# Recognition of a helical surface on an HD domain protein

The target was an HD domain-containing protein from the Nocardioidaceae. Its site lay mainly on helices and mixed nonpolar with polar side chains. The binder was a 76-residue minibinder that met it chiefly through its first and third helices.

Target sequence: MDDEELVSDRSPWPDDLDHRVRQQLTFVAEADKLKTILRASPLAAADRRENDAEHSWHLALMVMLLAEHADEPIDVGHAMQLVVIHDLVEIYAGDSPVFDAAARAGQQEREESAAERLFPLLPEDQAARLRGLWEEFEAGVTPEARFCKAMDRLEPMLLNWLNHGGTWQMPGPPSRPSALASPASSPDPRLWATLSGA

Starting binder: MSRQDRLIRKIARYMISRLLEIIEEPLDDDDPDDDEELEELLDLIAEFLANMPDDVEENIDAAQMLFARWNAYRNR

The two are predicted to dock like this:
Amino acid sequence: MDDEELVSDRSPWPDDLDHRVRQQLTFVAEADKLKTILRASPLAAADRRENDAEHSWHLALMVMLLAEHADEPIDVGHAMQLVVIHDLVEIYAGDSPVFDAAARAGQQEREESAAERLFPLLPEDQAARLRGLWEEFEAGVTPEARFCKAMDRLEPMLLNWLNHGGTWQMPGPPSRPSALASPASSPDPRLWATLSGA
Amino acid sequence: MSRQDRLIRKIARYMISRLLEIIEEPLDDDDPDDDEELEELLDLIAEFLANMPDDVEENIDAAQMLFARWNAYRNR
Repeated sequence: MDDEELVSDRSPWPDDLDHRVRQQLTFVAEADKLKTILRASPLAAADRRENDAEHSWHLALMVMLLAEHADEPIDVGHAMQLVVIHDLVEIYAGDSPVFDAAARAGQQEREESAAERLFPLLPEDQAARLRGLWEEFEAGVTPEARFCKAMDRLEPMLLNWLNHGGTWQMPGPPSRPSALASPASSPDPRLWATLSGA
Repeated sequence: MSRQDRLIRKIARYMISRLLEIIEEPLDDDDPDDDEELEELLDLIAEFLANMPDDVEENIDAAQMLFARWNAYRNR
């Protein structure tokens, strides 16, 4: 009887697991880290921040329901794949502030490095396919990618609205909800300077 | 402006209009005229509503900034 095969510093997978399946399960396990990446947006119904996995799930739902409002017909299944995978690179690159143009420039370089680290965990064919989906989303050129980007912009706006009293604006005088909200991001200095005059 | 951009812009305008009403609804907390930070936020909201450009990305960025400013103000 060989008890050494269960040593805790070994792979979590059986030694005789098919290599392709091992790569696929390894990627699935690594993708769990997306749940640890906190976004600036709150949840609509709770005073905690949305994580990137929740965001991606919510976008997939929005794509499914709102695709009829796209500028042209889109492949809904394809668009759902785009949003499901679009933020996976943030596992290594982190989430960049929306209003910081300098951070956004460095973000592309960090995301490229993250993509080179992340997608090769998959079998070569799936690695290429998912990398292609990520690149399509980032380019924002196909009808699916343009719609997904629009949903990606709309989703945090909805959450911030709903958390800050939108849900309680039903007919009648509702009680104001709890006002605990996380700061979303720094103000846009360019917009503030413009509005302040000079 | 594209059909999806018009939808998003319409939603952004509605949400910010409602935020203004929520802020101006008295809770009998403080006198807004004596609070420079609140006055600045109200001025930014008024500018947003009066001067919404056709560029939806710019509108979304401004709306998100206004919500962030309100959230920060409420938590101070």

Every structure and binding outcome described here came from computation rather than experiment.

## The rim and the helical faces

The first trial made the replacement Arg69Leu in the binder's third helix, where arginine had no lasting target contact. Predicted affinity stayed about the same, and the starting design remained the current lead. The leucine reached target Pro187 as the binder shifted, but this peripheral contact apparently added little.

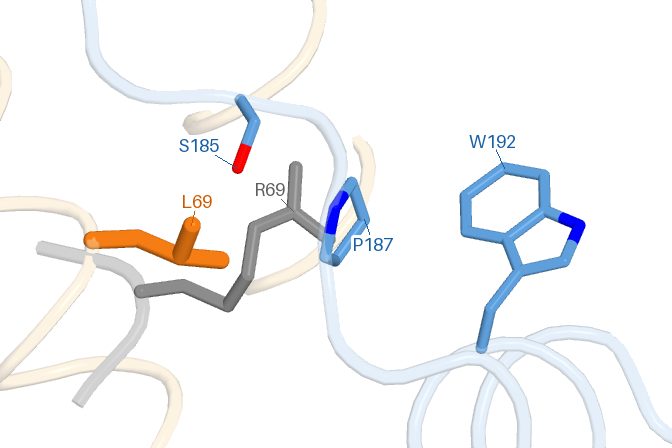
Arg69Leu near target Ser185, Pro187 and Trp192, with the old side chain gray, the new one orange and target residues blue. Each close-up shows one of several predicted models, with close polar atoms joined by dashes; a bond that most other predictions lack is treated as absent in the text.

The second trial paired Leu44Ile with Ile60Phe. Binder Leu44, in the second helix, had rested on target Leu195, and Ile60, in the third, on target Arg153. Computed binding weakened relative to the current lead. The variant could not be placed reliably; the phenyl ring may have been too bulky, but neither replacement was tested alone.

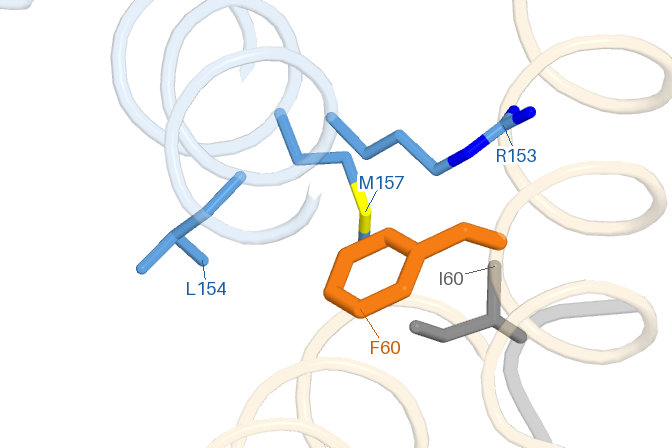
Ile60Phe beside target Arg153, Leu154 and Met157.

The third trial brought Arg3Val and Leu7Val into the first helix. Both original residues had touched target His69, and Arg3 had also hydrogen-bonded to Glu68 and Asp71. In silico, the pair lowered affinity. No dependable pose emerged, perhaps because valine is short and poorly suited to helices.

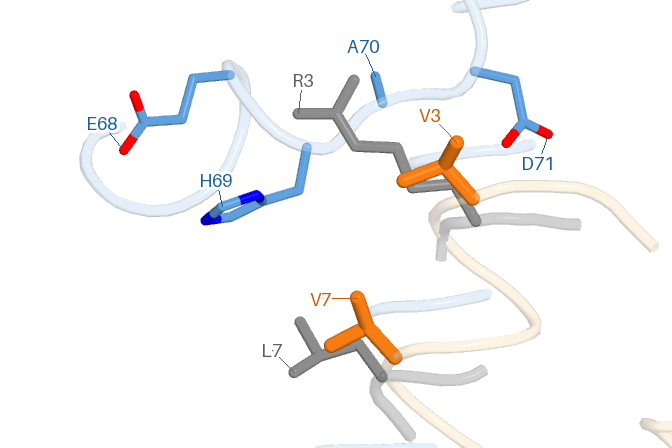
Arg3Val and Leu7Val near target Glu68, His69, Ala70 and Asp71.

The fourth trial combined Glu47Gln with Arg74Met. Binder Glu47, in the second helix, had grazed target Leu195, while Arg74, late in the third, had lain against Ala179. Modelled affinity was on par with the current lead, which was kept. The glutamine made no steady contact and the methionine only brushed target Pro177, suggesting that neither position bore much load.

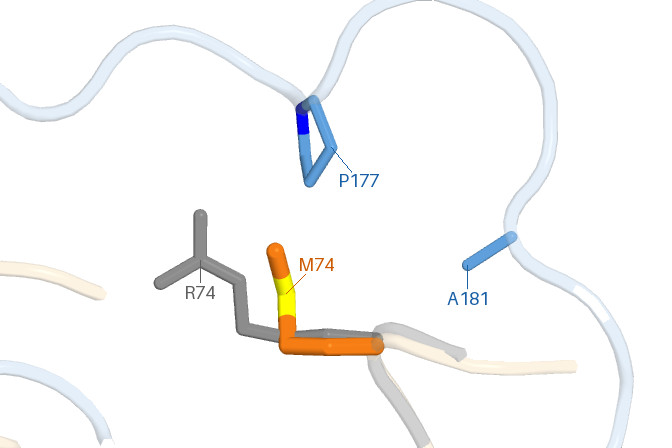
Arg74Met near target Pro177 and Ala181, with the old binder superimposed on the new pose.

## The first helix and the surface around Arg153

The fifth trial introduced Met15Phe. This methionine, midway along the binder's first helix, had touched target Met157, Leu158 and Trp161. Affinity was predicted to be much the same, so methionine stayed. The ring met the same partners in a shifted pose, implying room for a larger nonpolar group but little reward.

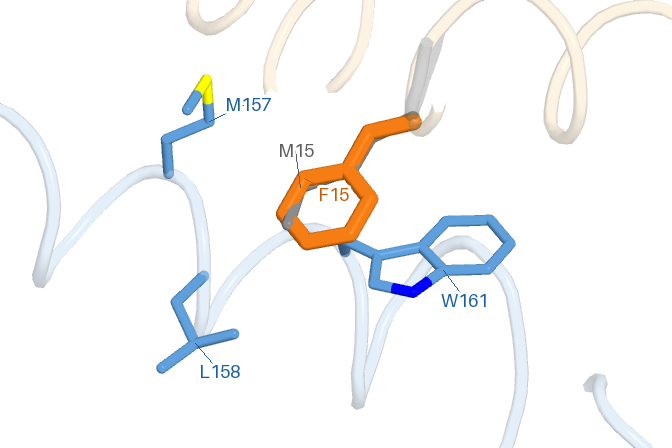
Met15Phe against target Met157, Leu158 and Trp161.

The sixth trial made Leu7Phe, where the binder's leucine had leaned on target His69. The computed effect on binding was favorable, and the variant became the current lead. Phenylalanine kept His69 and also reached target Leu66 as the binder resettled. Its broad ring probably covered surface that leucine, and the still smaller valine, could not span.

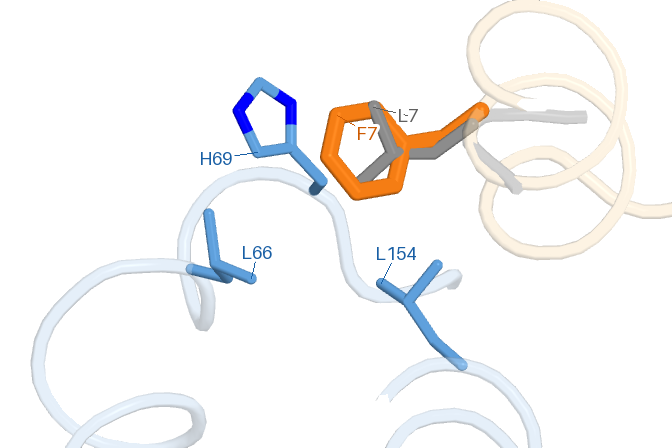
Leu7Phe with target Leu66, His69 and Leu154, the old binder overlaid on the new pose.

The seventh trial joined Arg6Lys to Glu57Ser. Binder Arg6 had lacked a steady partner, whereas Glu57, in the third helix, had formed a salt bridge with target Arg153. Predicted affinity improved, and both replacements were carried forward. Lys6 stayed clear of the target, and Ser57 hydrogen-bonded to Arg153. A compact hydroxyl may have suited that spot better than a long, flexible acid, although the pairing left the credit uncertain.

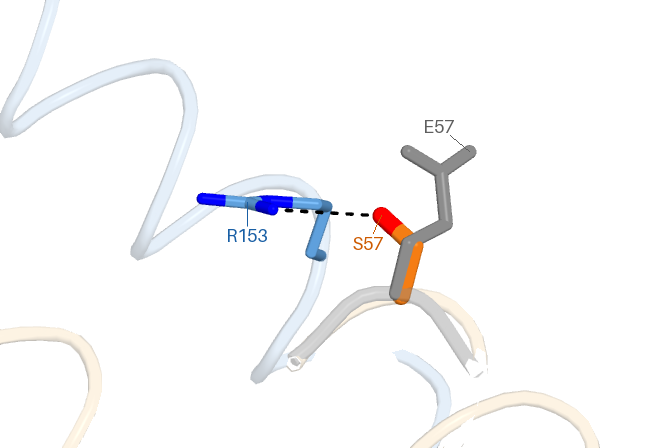
Glu57Ser beside target Arg153, with the old binder superimposed on the new pose.

## The patch around Trp161

The eighth trial tested Met15Ile, at the binder methionine that lay across target Met157, Leu158 and Trp161. Computed binding fell far below the current lead's. Isoleucine kept Met157 and Trp161, but the pose moved and binder Ile8 lost target Leu154. Branching next to the backbone, which methionine and phenylalanine lack, may have disturbed the helix or its seating.

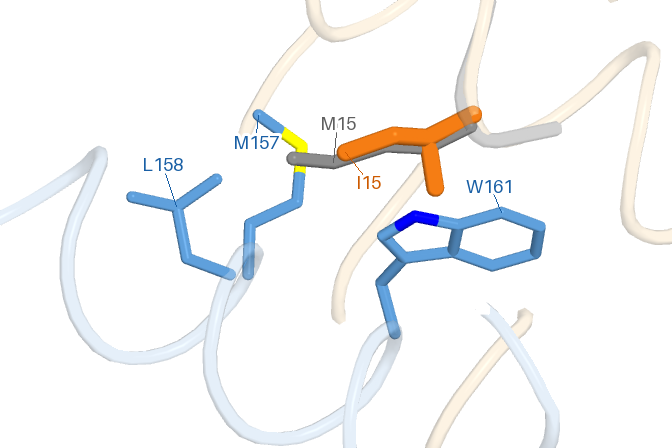
Met15Ile against target Met157, Leu158 and Trp161.

The ninth trial coupled Met15Gln with Phe67Tyr. Binder Met15 had covered the same patch, and Phe67, in the third helix, had pressed against target Asn160 and Trp161. In silico, affinity dropped sharply. The complex could not be modelled with confidence. Both replacements put polar groups beside Trp161, where burying them may have been costly.

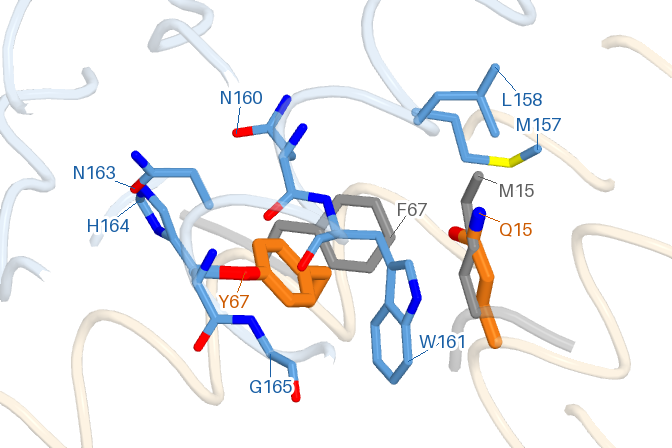
Phe67Tyr and Met15Gln near target Met157, Leu158, Asn160 and Trp161.

The tenth trial combined Met15Leu, again at the residue touching target Met157, Leu158 and Trp161, with Ala72Asp, at a third-helix position without a regular partner. Modelled affinity rose, and this variant became the current lead. Leu15 touched only Trp161, Asp72 skimmed target Ser186, and binder Leu66 gained target Trp192. Leucine branches farther out than isoleucine and favors helices, which may have helped, but its contribution was not isolated.

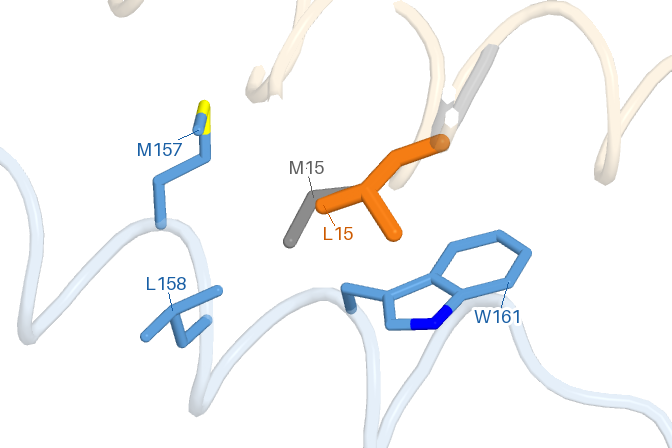
Met15Leu by target Met157, Leu158 and Trp161, the old binder overlaid on the new pose.

## The nonpolar center and its polar borders

The eleventh trial paired Ile8Val with Glu47Trp. Binder Ile8 had nestled against target Ala150 and Leu154, while Glu47 had just reached Ser196. Predicted affinity was far lower than the current lead's. No trustworthy pose was found. Valine may have left a gap, or tryptophan may have crowded the rim.

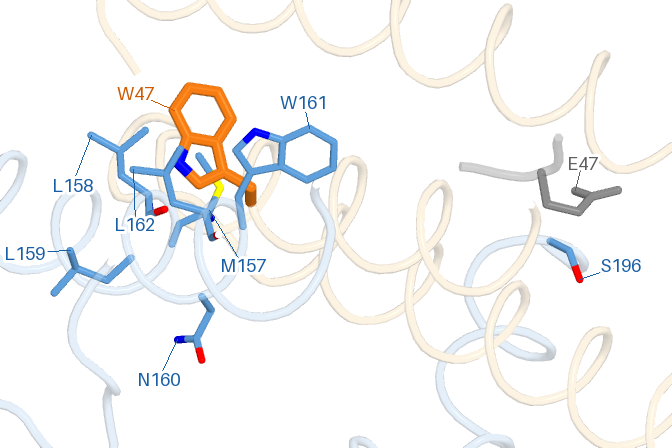
Glu47Trp, laid onto the earlier design's pose, near target Met157 through Leu162 and Ser196.

The twelfth trial made Ser2Gly, Arg3Lys and Gln64Asn. Binder Ser2 had hydrogen-bonded to target Asp71, and Arg3 to Glu68 and Asp71. Gln64, in the third helix, had touched target Met157 and hydrogen-bonded to Asn160. The computed effect on binding was favorable, and all three replacements entered the current lead. Gly2 scarcely met Asp71, while Lys3 preserved the arginine's hydrogen bonds and lay against His69. Asn64 kept the glutamine's contacts and also rested on Asn160. The shorter amide may have fitted more snugly, though no single replacement could be credited.

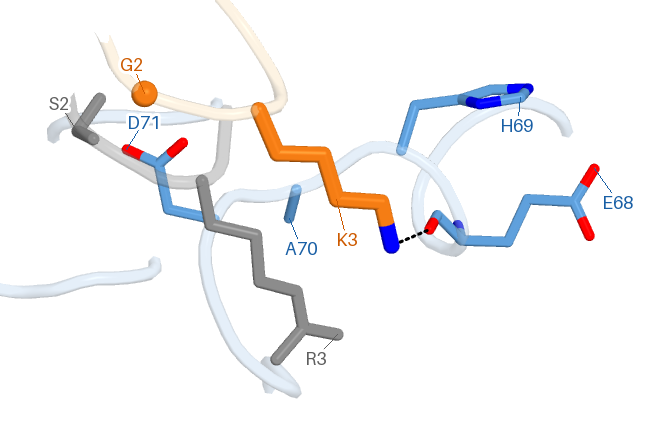
Arg3Lys and Ser2Gly near target Glu68, His69, Ala70 and Asp71.

The thirteenth trial introduced Glu37Asp and Asn71Lys. Binder Glu37, in the second helix, had no stable partner, and Asn71, in the third, had sat against target His164. Predicted affinity weakened greatly. Asp37 remained out of contact and Lys71 still met His164, but the binder moved and its Phe7 lost target Leu66. The long, charged lysine may have prompted this, or the aspartate may have unsettled its helix.

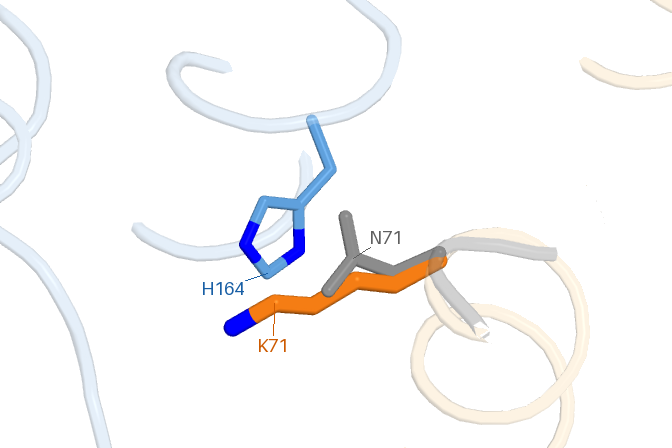
Asn71Lys beside target His164, with the old binder superimposed on the new pose.

The fourteenth trial made Ser57Asn, where the binder's serine had hydrogen-bonded to target Arg153. Computed binding was much weaker than the current lead's. Asparagine touched Arg153 without that bond, and contacts along the first helix were lost as the pose changed. Serine and glutamate had both given the arginine a polar partner, a role the amide was apparently ill placed to fill.

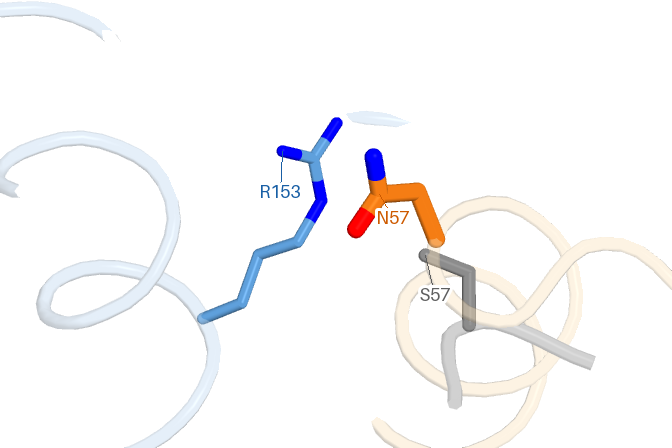
Ser57Asn beside target Arg153.

The fifteenth trial combined Leu15Ile with Met65Ile. Binder Leu15 had rested on target Trp161, and Met65, in the third helix, on Leu191. In silico, affinity declined steeply. Ile15 added target Met157 and Ile65 added Pro187, yet binder Ile8 lost Ala150 and Ile11 lost Leu154. The echo of Met15Ile suggested that isoleucine at 15 again unseated the helix, although Met65Ile may have contributed.

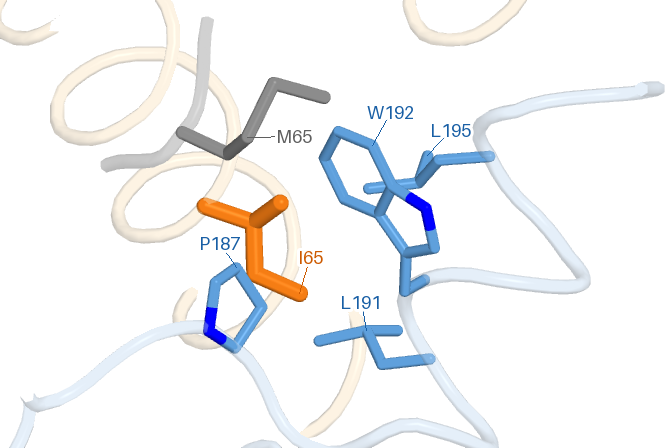
Met65Ile near target Pro187, Leu191, Trp192 and Leu195.

## What the target wants from a binder

The best design came from the twelfth trial and carried Ser2Gly, Arg3Lys, Arg6Lys, Leu7Phe, Met15Leu, Glu57Ser, Gln64Asn and Ala72Asp. Its interface was modelled with confidence, and its predicted binding far exceeded the starting design's.

Final binder: MGKQDKFIRKIARYLISRLLEIIEEPLDDDDPDDDEELEELLDLIAEFLANMPDDVSENIDAANMLFARWNDYRNR

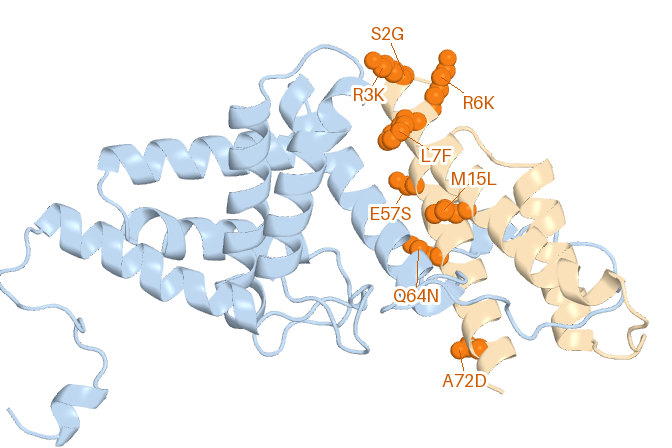
The final complex, with the target pale blue, the binder pale orange and side chains that differ from the start as orange spheres.

The predictions favored a nonpolar stripe along the binder's first helix: an aromatic ring at 7 over target Leu66 and His69, isoleucines at 8 and 11 against Leu154, and leucine at 15 on Trp161. Binder Ile60 and Phe67 extended this cover over target Met157 and Trp161.

Polar contacts bordered the stripe. Binder Lys3 and Gln4 held the target's Glu68 to Asp71 stretch, Ser57 and Asp61 engaged Arg153, and Asn64 bonded to Asn160. Gln4 and Asp61 were never varied, so their value rested on the modelled structure alone.

The predictions most clearly disfavored isoleucine at 15 and asparagine at 57. Paired replacements also cautioned, less firmly, against valine at 3, 7 or 8, bulky rings at 47 or 60, added polar groups at 15 or 67, and lysine at 71. Nonpolar replacements at the peripheral positions 69 and 74 brought no computed gain.